# Designing an antibody Fv against a DUF4351 protein

The target is a DUF4351 domain-containing protein from a Polyangiaceae bacterium.

Target sequence: MNTQEIMDRFQREAELRGERRGELRGELRGELRGRRNTILHLLRRKFGELPPNIAARIQAANADMLEKLEDKLLFASSLDEVFAP

Starting Fv, numbered sequentially along each chain: VH: EVQLQESGPSLVKPSQTLSLTCSVTGDSVTEYDWSWIRKFPGNKLEYMGYIRIDGSTYYHPSLKSRISITRDTSKNQYYLQLNSVTTEDTATYYCASFGMEVWGAGTTVTVSS VL: DIVLTQSPATLSVTPGDSVSLSCRASQSVLSSLHWYQQKSHESPRLLIKYATLLLSGIPSRFSGSGSGTDFTLSINSVETEDFGMYFCQQAKSRPQTFGGGTKLEIK

In silico complex, binder last:
């Protein structure tokens, strides 16, 4: 299972739990907010408590940055690797 | 809350395989990356390796010919197998989340004839 | 492997003293340096992540500083429950490595 498949699974599970009900369908802003929240959730499960500045960077991330984070999340062994160019 | 508990033998003979179990409660074993760490006599800590949420692994280079980390979703457990042990493998073994905020209680394994 | 050198090996203090524990890395680990406490017969407890982030539930008398190669764990006014082993750990590069520890003991 690659990183995108894992992200898709977590997205579907979040939708099933209803926590993303107000963020889905019809808006690019809703999609970005939902993807940011999913990435934060996965990073916290992997790395534990995140530095506040890291959490803020993810909440401000655009689509290009989110794609880069998604590509690195599974195999990164440190937050530095997640944010590496 | 996620909780971890190690189980397995306390005594293993040289050349045998050490097999340890980490039982996970409070969440699914497939939702986190999980580590094994050991502490030798003399307070030296060694990071042994980890298993990712997709089932892939990373192993410390000095161990990768002898180590295996696996998991069983139905039992909500993950495992350490260390082959061909010697007395130098005597240590307290810990399971922990990858971020190392959650640790098991530790299990002491002595390798002796 | 990145070697972490902790000093001093043993630090003998009286409760109420303020102390600093050193961890030096053989090459830069940026801010990917974590501090653990381990008391006798207990598992390690993570105190500080990323050099300076004090975890929830850890007393505010603990603080961390540094980046790159030189890091410090400070305890302001040591309490009796603080005696034990302290380890630093780097997570910048695989394999992740630990320092040799500093024993904080009662004078």
């Amino acid at each position: 299972m690659n990183t995108q498949e894992i992200m898709d699974r977590f997205q579907r599970e979040a939708e099933l739990r209803g926590e993303r009900r107000g963020e889905l369908r019809g808006e690019l802003r809703g999609e970005l907010r939902g993807r940011r929240n999913t990435i934060l959730h996965l990073l916290r499960r992997k790395f534990g408590e995140l530095p506040p500045n890291i959490a803020a960077r993810i909440q401000a991330a655009n689509a290009d940055m989110l794609e880069k984070l998604e590509d690195k999340l599974l195999f990164a062994s440190s937050l530095d690797e997640v944010f590496a160019p | 809350e996620v909780q971890l508990q190690e189980s397995g033998p306390s005594l293993v003979k040289p050349s045998q395989t050490l097999s340890l179990t980490c039982s996970v409660t409070g969440d699914s074993v497939t939702e986190y990356d999980w580590s094994w760490i050991r502490k030798f006599p003399g307070n030296k800590l060694e990071y042994m390796g980890y298993i990712r949420i997709d089932g892939s692994t990373y192993y410390h280079p000095s161990l990768k010919s002898r180590i295996s980390i696996t998991r069983d979703t139905s039992k909500n457990q993950y495992y350490l197998q260390l082959n061909s042990v010697t007395t130098e493998d005597t240590a307290t073994y810990y399971c922990a989340s990858f971020g190392m905020e959650v640790w098991g209680a530790g299990t002491t394994v002595t390798v002796s004839s | 492997d990145i070697v972490l050198t902790q000093s001093p090996a043993t630090l003998s203090v009286t409760p109420g003293d303020s102390v600093s524990l050193s961890c030096r890395a053989s090459q830069s680990v940026l801010s990917s340096l974590h501090w653990y406490q381990q008391k006798s017969h207990e598992s390690p407890r993570l105190l500080i992540k990323y050099a300076t982030l004090l975890l929830s539930g850890i007393p505010s008398r603990f603080s961390g500083s540094g980046s790159g190669t030189d890091f410090t764990l400070s305890i302001n006014s040591v309490e009796t429950e603080d005696f034990g082993m302290y380890f630093c750990q780097q997570a910048k590069s695989r394999p992740q490595t630990f320092g040799g520890g500093t024993k904080l003991e009662i004078k």

All structures and binding effects described here are computed, and none is measured.

## Variant 1

Q: With the starting Fv as the reference, what does VH E31D + VL L55Q do?

A: Predicted binding is weaker. In CDR-H1, VH Glu31 rests against target Phe10 and forms a salt bridge with Arg45. The shorter Asp keeps that bridge and adds one to Arg9, but it leaves Phe10 and sits near the like-charged Glu13. In CDR-L2, Gln55 only grazes target Glu49, against which Leu55 packed, and hydrogen bonds to the Glu49 backbone disappear. These losses may outweigh the extra salt bridge.

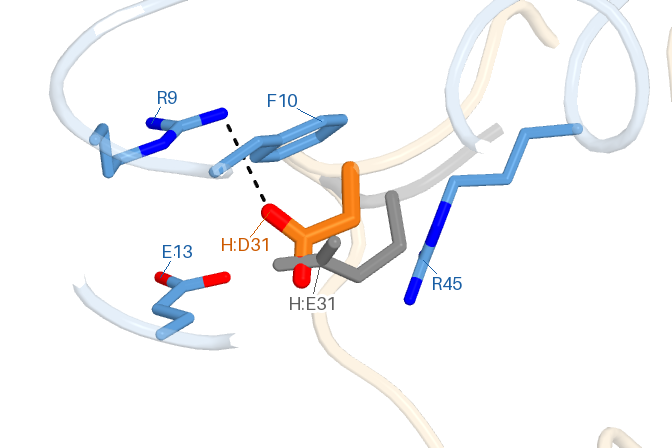
VH E31D, with the old side chain in gray, the new in orange, and target Arg9, Phe10, Glu13 and Arg45 in blue. Here and below, any dashes link polar atoms that lie close in one sampled model; some don't hold up in repeat predictions, and the text doesn't count them.

## Variant 2

Q: How does VH Y50N + G99M compare with the reference?

A: It is predicted to bind more weakly. VH Gly99, in CDR-H3, makes a backbone-to-backbone hydrogen bond with target Lys46. Met99 packs against Phe47 but lacks that bond, perhaps because the close approach needs glycine's small size or flexibility. VH Asn50 also gives up the faint touch of Tyr50 on target Ser77.

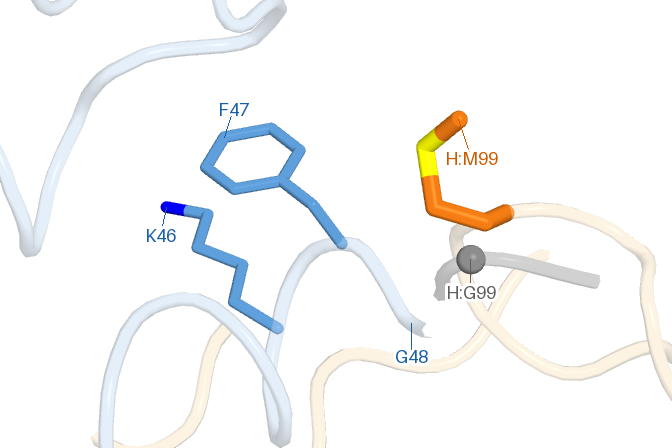
VH G99M beside target Lys46, Phe47 and Gly48.

## Variant 3

Q: What follows from VH F98P + VL L53D?

A: Predicted binding weakens. VH Phe98 lies against target Lys46, Phe47 and Ser77. Pro98 trades Ser77 for Arg45, and although VH Asp33 gains a backbone bond, the Gly99 hydrogen bond and the salt bridge from VH Asp27 to target Arg45 are lost. VL Leu53 covers target Glu49 and Pro51, whereas Asp53 merely brushes Pro51. An acid is probably a poor match for a glutamate and a nonpolar ring.

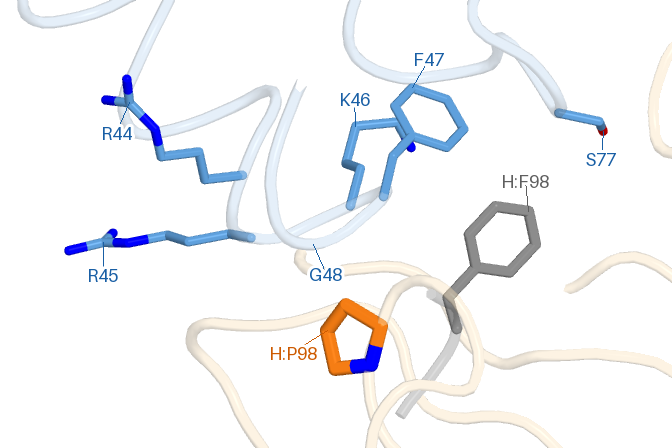
VH F98P among target Arg44, Arg45, Lys46, Phe47, Gly48 and Ser77.

## Variant 4

Q: What is the effect of VH E101T + VL R94D?

A: The prediction is weaker binding. Despite the nearby like charge, VH Glu101 hydrogen-bonds to the backbone of target Glu49 and packs against Gly48. Thr101 hardly reaches this loop, and VL Lys49 loses its own bond to Glu49. In CDR-L3, Asp94 drops the bond that Arg94 made to the target Phe75 backbone. Both substitutions remove anchors, and either could be responsible.

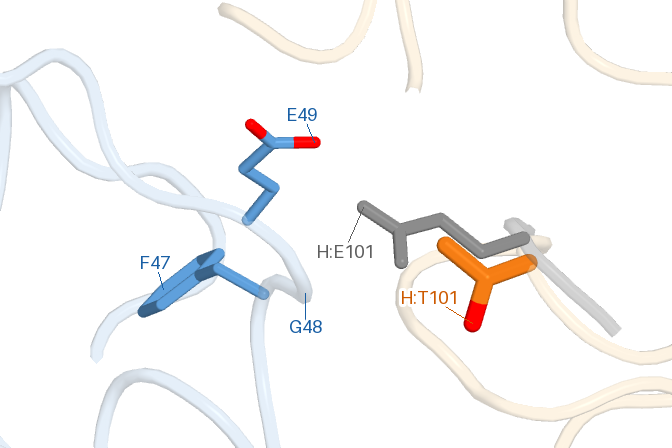
VH E101T next to target Phe47, Gly48 and Glu49.

## Variant 5

Q: How does VL K92H + R94N fare?

A: Predicted binding is stronger, and this variant becomes the reference. VL Lys92 only skims target Ser78 and Asp80. His92 makes a backbone hydrogen bond with Ser78, and both bonds to and packs against Asp80. Asn94 gives up the Phe75 bond, as Asp94 did, so that bond is evidently dispensable here. The compact, polar histidine ring is a plausible source of the gain, though it is not tested alone.

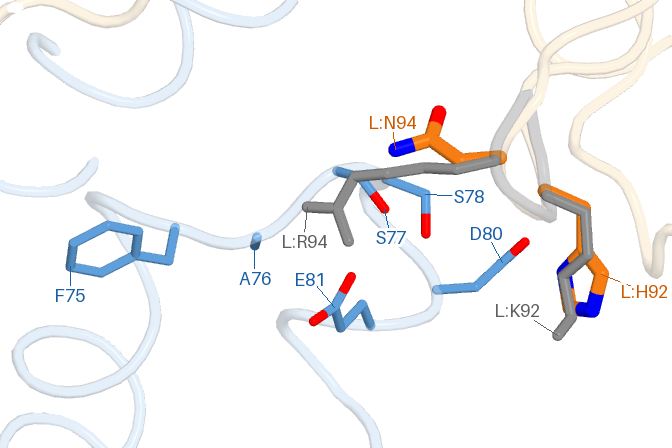
VL K92H + R94N along target Phe75, Ala76, Ser77, Ser78, Asp80 and Glu81.

## Variant 6

Q: What happens with VH D33V + VL L55A?

A: Binding is predicted to be much weaker, and the Fv cannot be placed on the target with confidence. In the reference, VH Asp33 of CDR-H1 forms a salt bridge with target Lys46, which valine cannot do. VL Leu55 by now has only marginal contact with target Glu49, so the missing charge is the likelier cause.

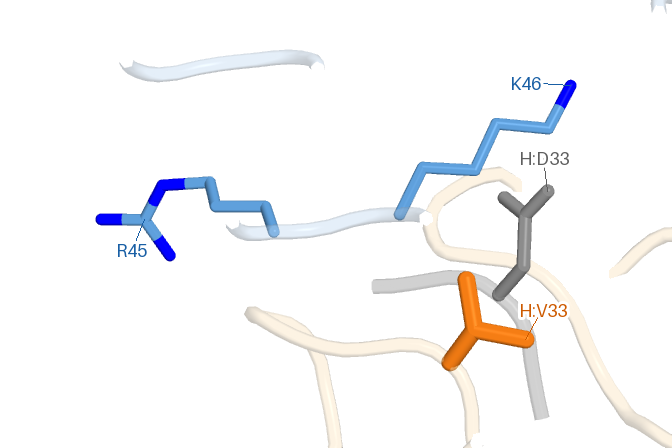
VH D33V near target Arg45 and Lys46.

## Variant 7

Q: And what about VH D33S + S56N?

A: This pair weakens predicted binding. VH Ser33 is polar but uncharged, and it keeps no lasting contact with target Lys46. In CDR-H2, Asn56 loses only the slight touch of Ser56 on target Phe75. Polarity alone seems unable to replace the salt bridge.

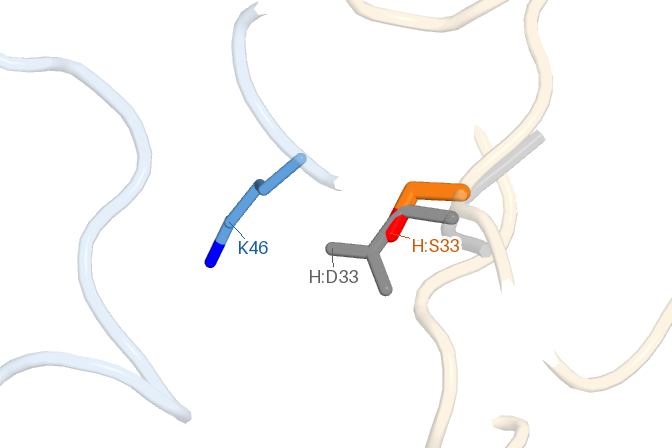
VH D33S opposite target Lys46.

## Variant 8

Q: Where does VH F98D + VL S56K leave the design?

A: Predicted binding is far weaker, with no reliable placement of the Fv. Asp98 replaces the VH ring that lay against target Lys46, Phe47 and Ser77, while VL Ser56 was only at the fringe of Glu49. Shrinking a central nonpolar side chain and giving it a charge is probably the larger cost, even with a lysine nearby.

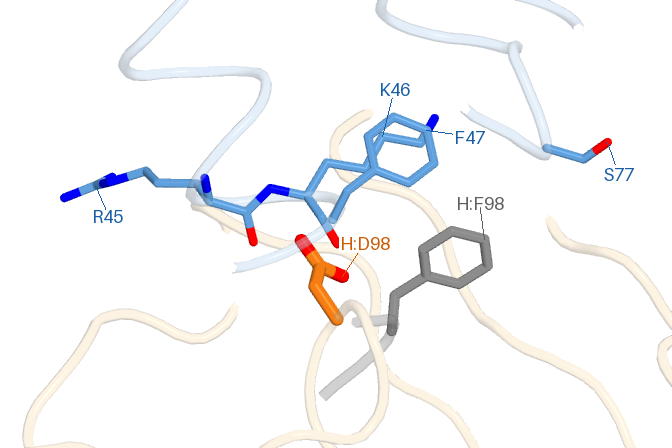
VH F98D laid onto the reference pose, with target Arg45, Lys46, Phe47 and Ser77.

## Variant 9

Q: What comes of VL Y50E + L53A + S56G?

A: Much weaker binding is predicted, in a different pose. These substitutions strip CDR-L2 of the tyrosine that covered target Pro51 and Leu79 and the leucine that met Glu49. VL Glu50 instead hydrogen-bonds to target Asn53 and pairs with Arg57, while Ala53 and Gly56 hold no stable contact. The new polar links apparently cannot make up for the lost packing.

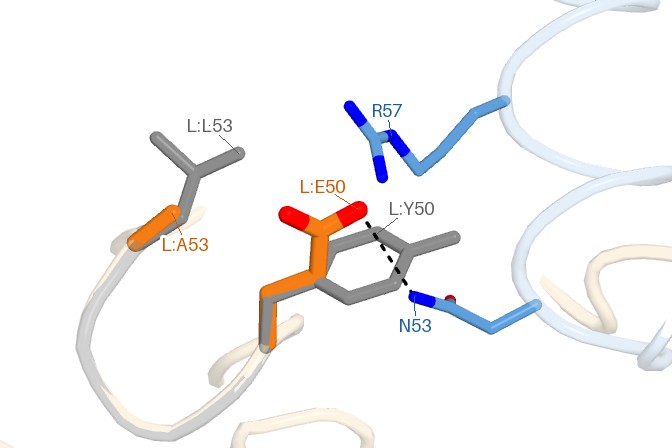
VL Y50E + L53A with target Asn53 and Arg57, the reference Fv laid onto the new pose.

## Variant 10

Q: How does the model respond to VH Y32M + E101S?

A: It predicts far weaker binding. VH Met32 still packs against target Arg45, as Tyr32 did, but neighboring Glu31 no longer does. Ser101 lets go of the target's Gly48–Glu49 loop, and VL Lys49 loses its bond there, as it did with Thr101. A small hydroxyl side chain seems insufficient at VH 101, although Met32 may share the cost.

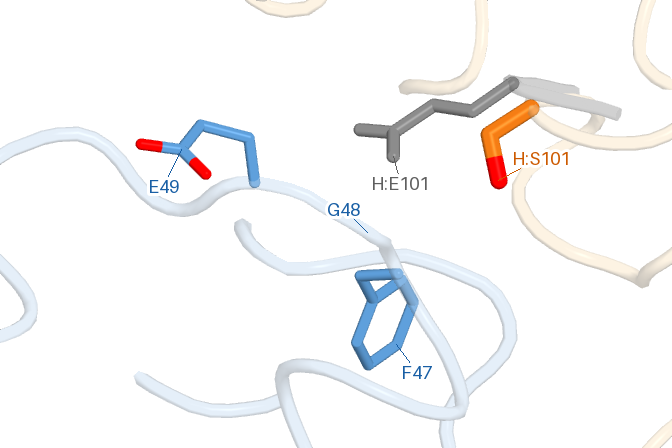
VH E101S beside target Phe47, Gly48 and Glu49.

## Variant 11

Q: What results from VH Y32L + VH Y50Q + VL S56I?

A: Predicted binding is much weaker, which the contacts do not fully explain. VH Leu32 stays against target Arg45, VH Gln50 loses a marginal contact with Ser77, and VL Ile56 remains at the edge of Glu49. New contacts even appear with target Phe75 and Ser77. As with Met32, however, VH Glu31 stops packing against Arg45, so the tyrosine ring may help organize this corner.

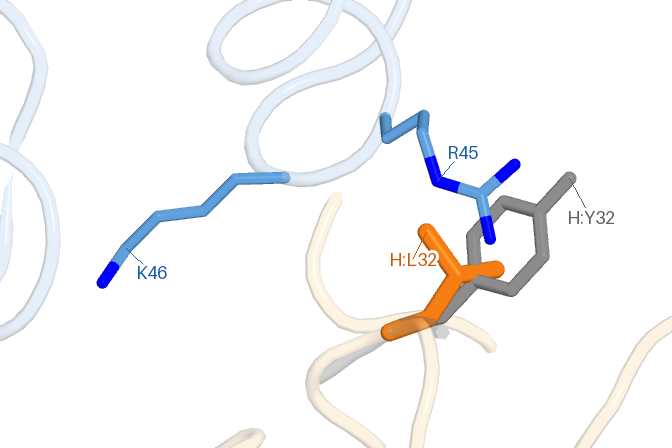
VH Y32L with target Arg45 and Lys46, the reference Fv laid onto the new pose.

## Variant 12

Q: What does VL L53F + A91S change?

A: Stronger binding is predicted, so both substitutions join the reference. VL Leu53 now packs only against target Glu49, whereas Phe53 spreads across Glu49, Leu50, Pro51 and Pro52. VL Ser56 also gains hydrogen bonds to Glu49, while His92 loses its bond to Ser78. Ser91, like the alanine, scarcely meets target Ser77 and Ser78. The gain therefore probably comes from the aromatic face, a natural partner for proline rings.

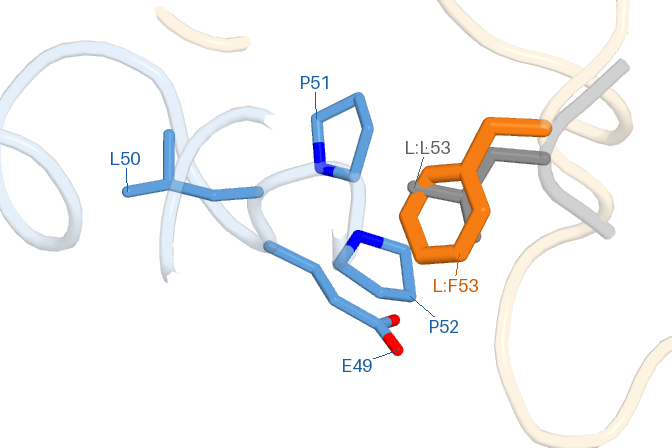
VL L53F against target Glu49, Leu50, Pro51 and Pro52.

## Variant 13

Q: How does VH E101D + VL F53T turn out?

A: Predicted binding becomes far weaker. VL Thr53 retains only target Pro51 from the stretch that phenylalanine covered. VH Asp101 makes just glancing contact with Gly48 and Glu49 and lacks the backbone bond of Glu101. Both chains loosen their hold on the same target loop, so this variant cannot separate the two effects.

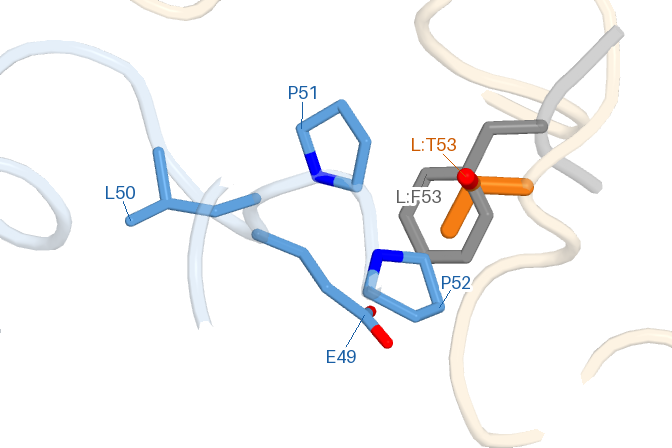
VL F53T beside target Glu49, Leu50, Pro51 and Pro52.

## Variant 14

Q: What is the outcome of VH T30I + M100G + E101D?

A: Predicted binding is stronger, making this the new reference. Here VH Asp101 packs against target Gly48 and keeps the bond to the Glu49 backbone, so aspartate can serve when its surroundings suit it. VH positions 30 and 100 have no persistent target contact before or after, though Gly100 may let CDR-H3 settle differently.

Across the interface, VL Ser31 and Ser32 gain hydrogen bonds with target Asp80, and Ser32 with Ser78. VL His92 loses its Asp80 bond, VL Tyr50 leaves Pro51, and VH Asp33 keeps its Lys46 bridge with less packing. No single substitution can be credited.

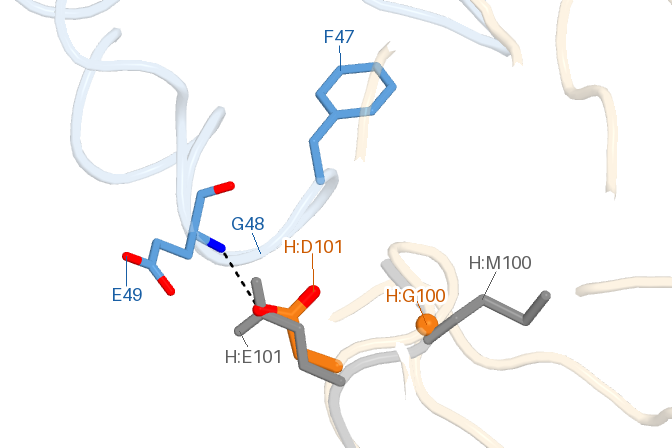
VH M100G + E101D near target Phe47, Gly48 and Glu49.

## Variant 15

Q: What does the model make of VL Y50R + F53L?

A: It predicts much weaker binding and finds no dependable pose. VL Tyr50 packs against target Leu79 and hydrogen-bonds to its backbone, a dual role that a flexible, charged arginine may fill poorly. Leu53 gives up the ring spanning target Glu49 to Pro52. Earlier references held their pose with that leucine, which casts suspicion on Arg50 or the combination.

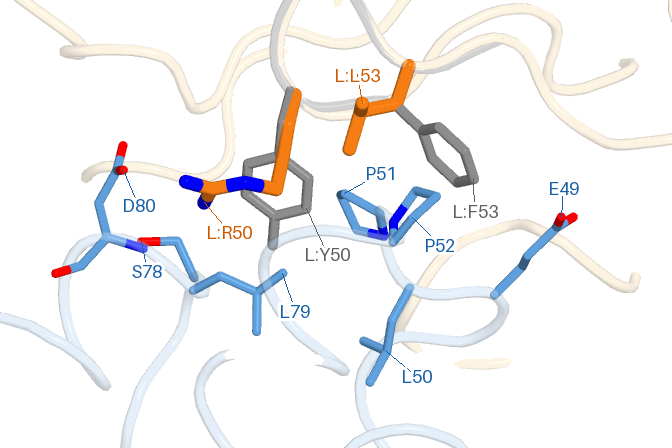
VL Y50R + F53L laid onto the reference pose, with target Glu49 through Pro52 and Ser78 through Asp80.

## Variant 16

Q: What do we get from VH D33N + VL Y50W?

A: Binding is predicted to be far weaker, and the placement of the Fv is uncertain. VH Asn33 resembles aspartate in shape but has no charge to pair with target Lys46. VL Trp50 remains aromatic, yet it is bulkier and lacks the hydroxyl that probably bonds to the target Leu79 backbone.

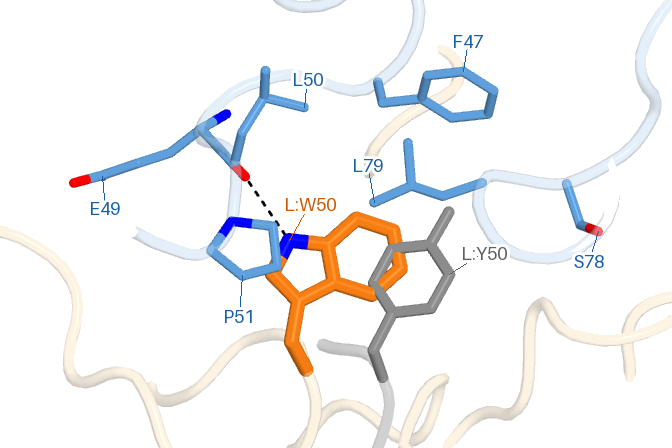
VL Y50W among target Phe47, Glu49, Leu50, Pro51, Ser78 and Leu79.

## Variant 17

Q: How does VH D33N + I53T compare with the reference?

A: Predicted binding is weaker. VH Asn33 packs against target Lys46 without a salt bridge, while VH Thr53, like Ile53, only brushes Leu74. The lost charge is the clearest explanation. Since Asn33 is compatible with a pose here, VL Trp50 probably contributed to the larger decline in variant 16.

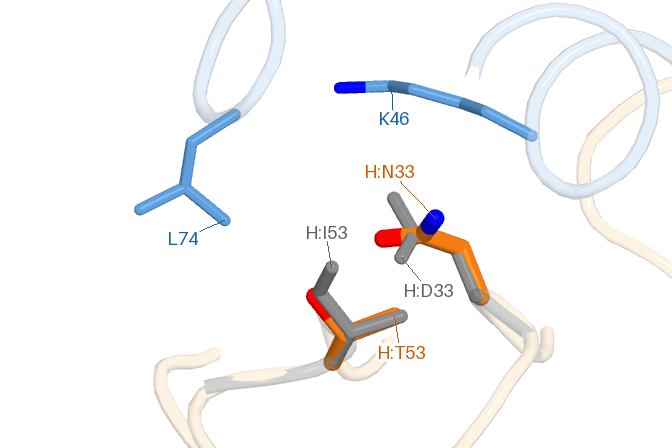
VH D33N + I53T with target Lys46 and Leu74.

## What the predictions favor

The best design is variant 14, which carries VH T30I + M100G + E101D and VL L53F + A91S + K92H + R94N. Its predicted binding is far stronger than that of the starting Fv, and its interface is modelled with confidence.

Final Fv: VH: EVQLQESGPSLVKPSQTLSLTCSVTGDSVIEYDWSWIRKFPGNKLEYMGYIRIDGSTYYHPSLKSRISITRDTSKNQYYLQLNSVTTEDTATYYCASFGGDVWGAGTTVTVSS VL: DIVLTQSPATLSVTPGDSVSLSCRASQSVLSSLHWYQQKSHESPRLLIKYATFLLSGIPSRFSGSGSGTDFTLSINSVETEDFGMYFCQQSHSNPQTFGGGTKLEIK

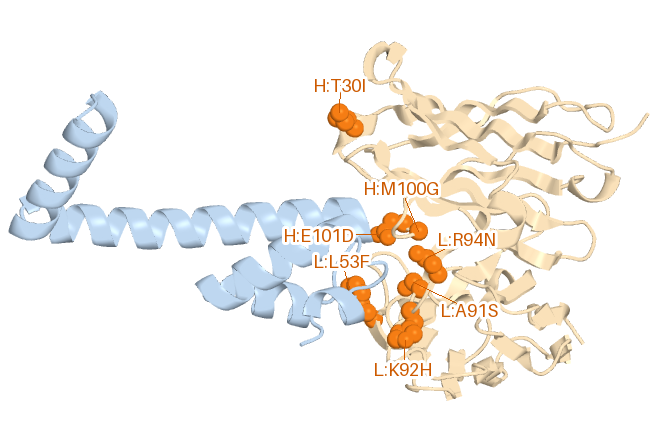
The final complex, with the target in pale blue, the Fv in pale orange, and side chains that differ from the start as orange spheres.

Most substitutions come in groups, so these preferences are inferences. At the target's basic Arg45 and Lys46, the predictions favor acids at VH 27, 31 and 33, with Tyr32 alongside. VH Asp33 has the most support, since every neutral replacement accompanies weaker predicted binding. In CDR-H3, they favor Phe98 against target Lys46 and Phe47, Gly99 for the backbone bond, and Glu or Asp at 101 to meet the Glu49 backbone.

Along target Glu49 to Pro52, the predictions favor a broad aromatic face at VL 53, supported by hydrogen bonds from VL Lys49 and Ser56. Target Leu79 suits VL Tyr50, with both its ring and its hydroxyl. Target Ser77, Ser78 and Asp80 suit small hydrogen-bonding partners such as VL Ser31, Ser32 and Ser91.

The predictions argue against neutralizing VH 33, replacing the rings at VH 32, VH 98 or VL 50, putting Ser or Thr at VH 101, and using a small or acidic side chain at VL 53. Here, a new salt bridge does not appear to repay the loss of close packing and backbone hydrogen bonds.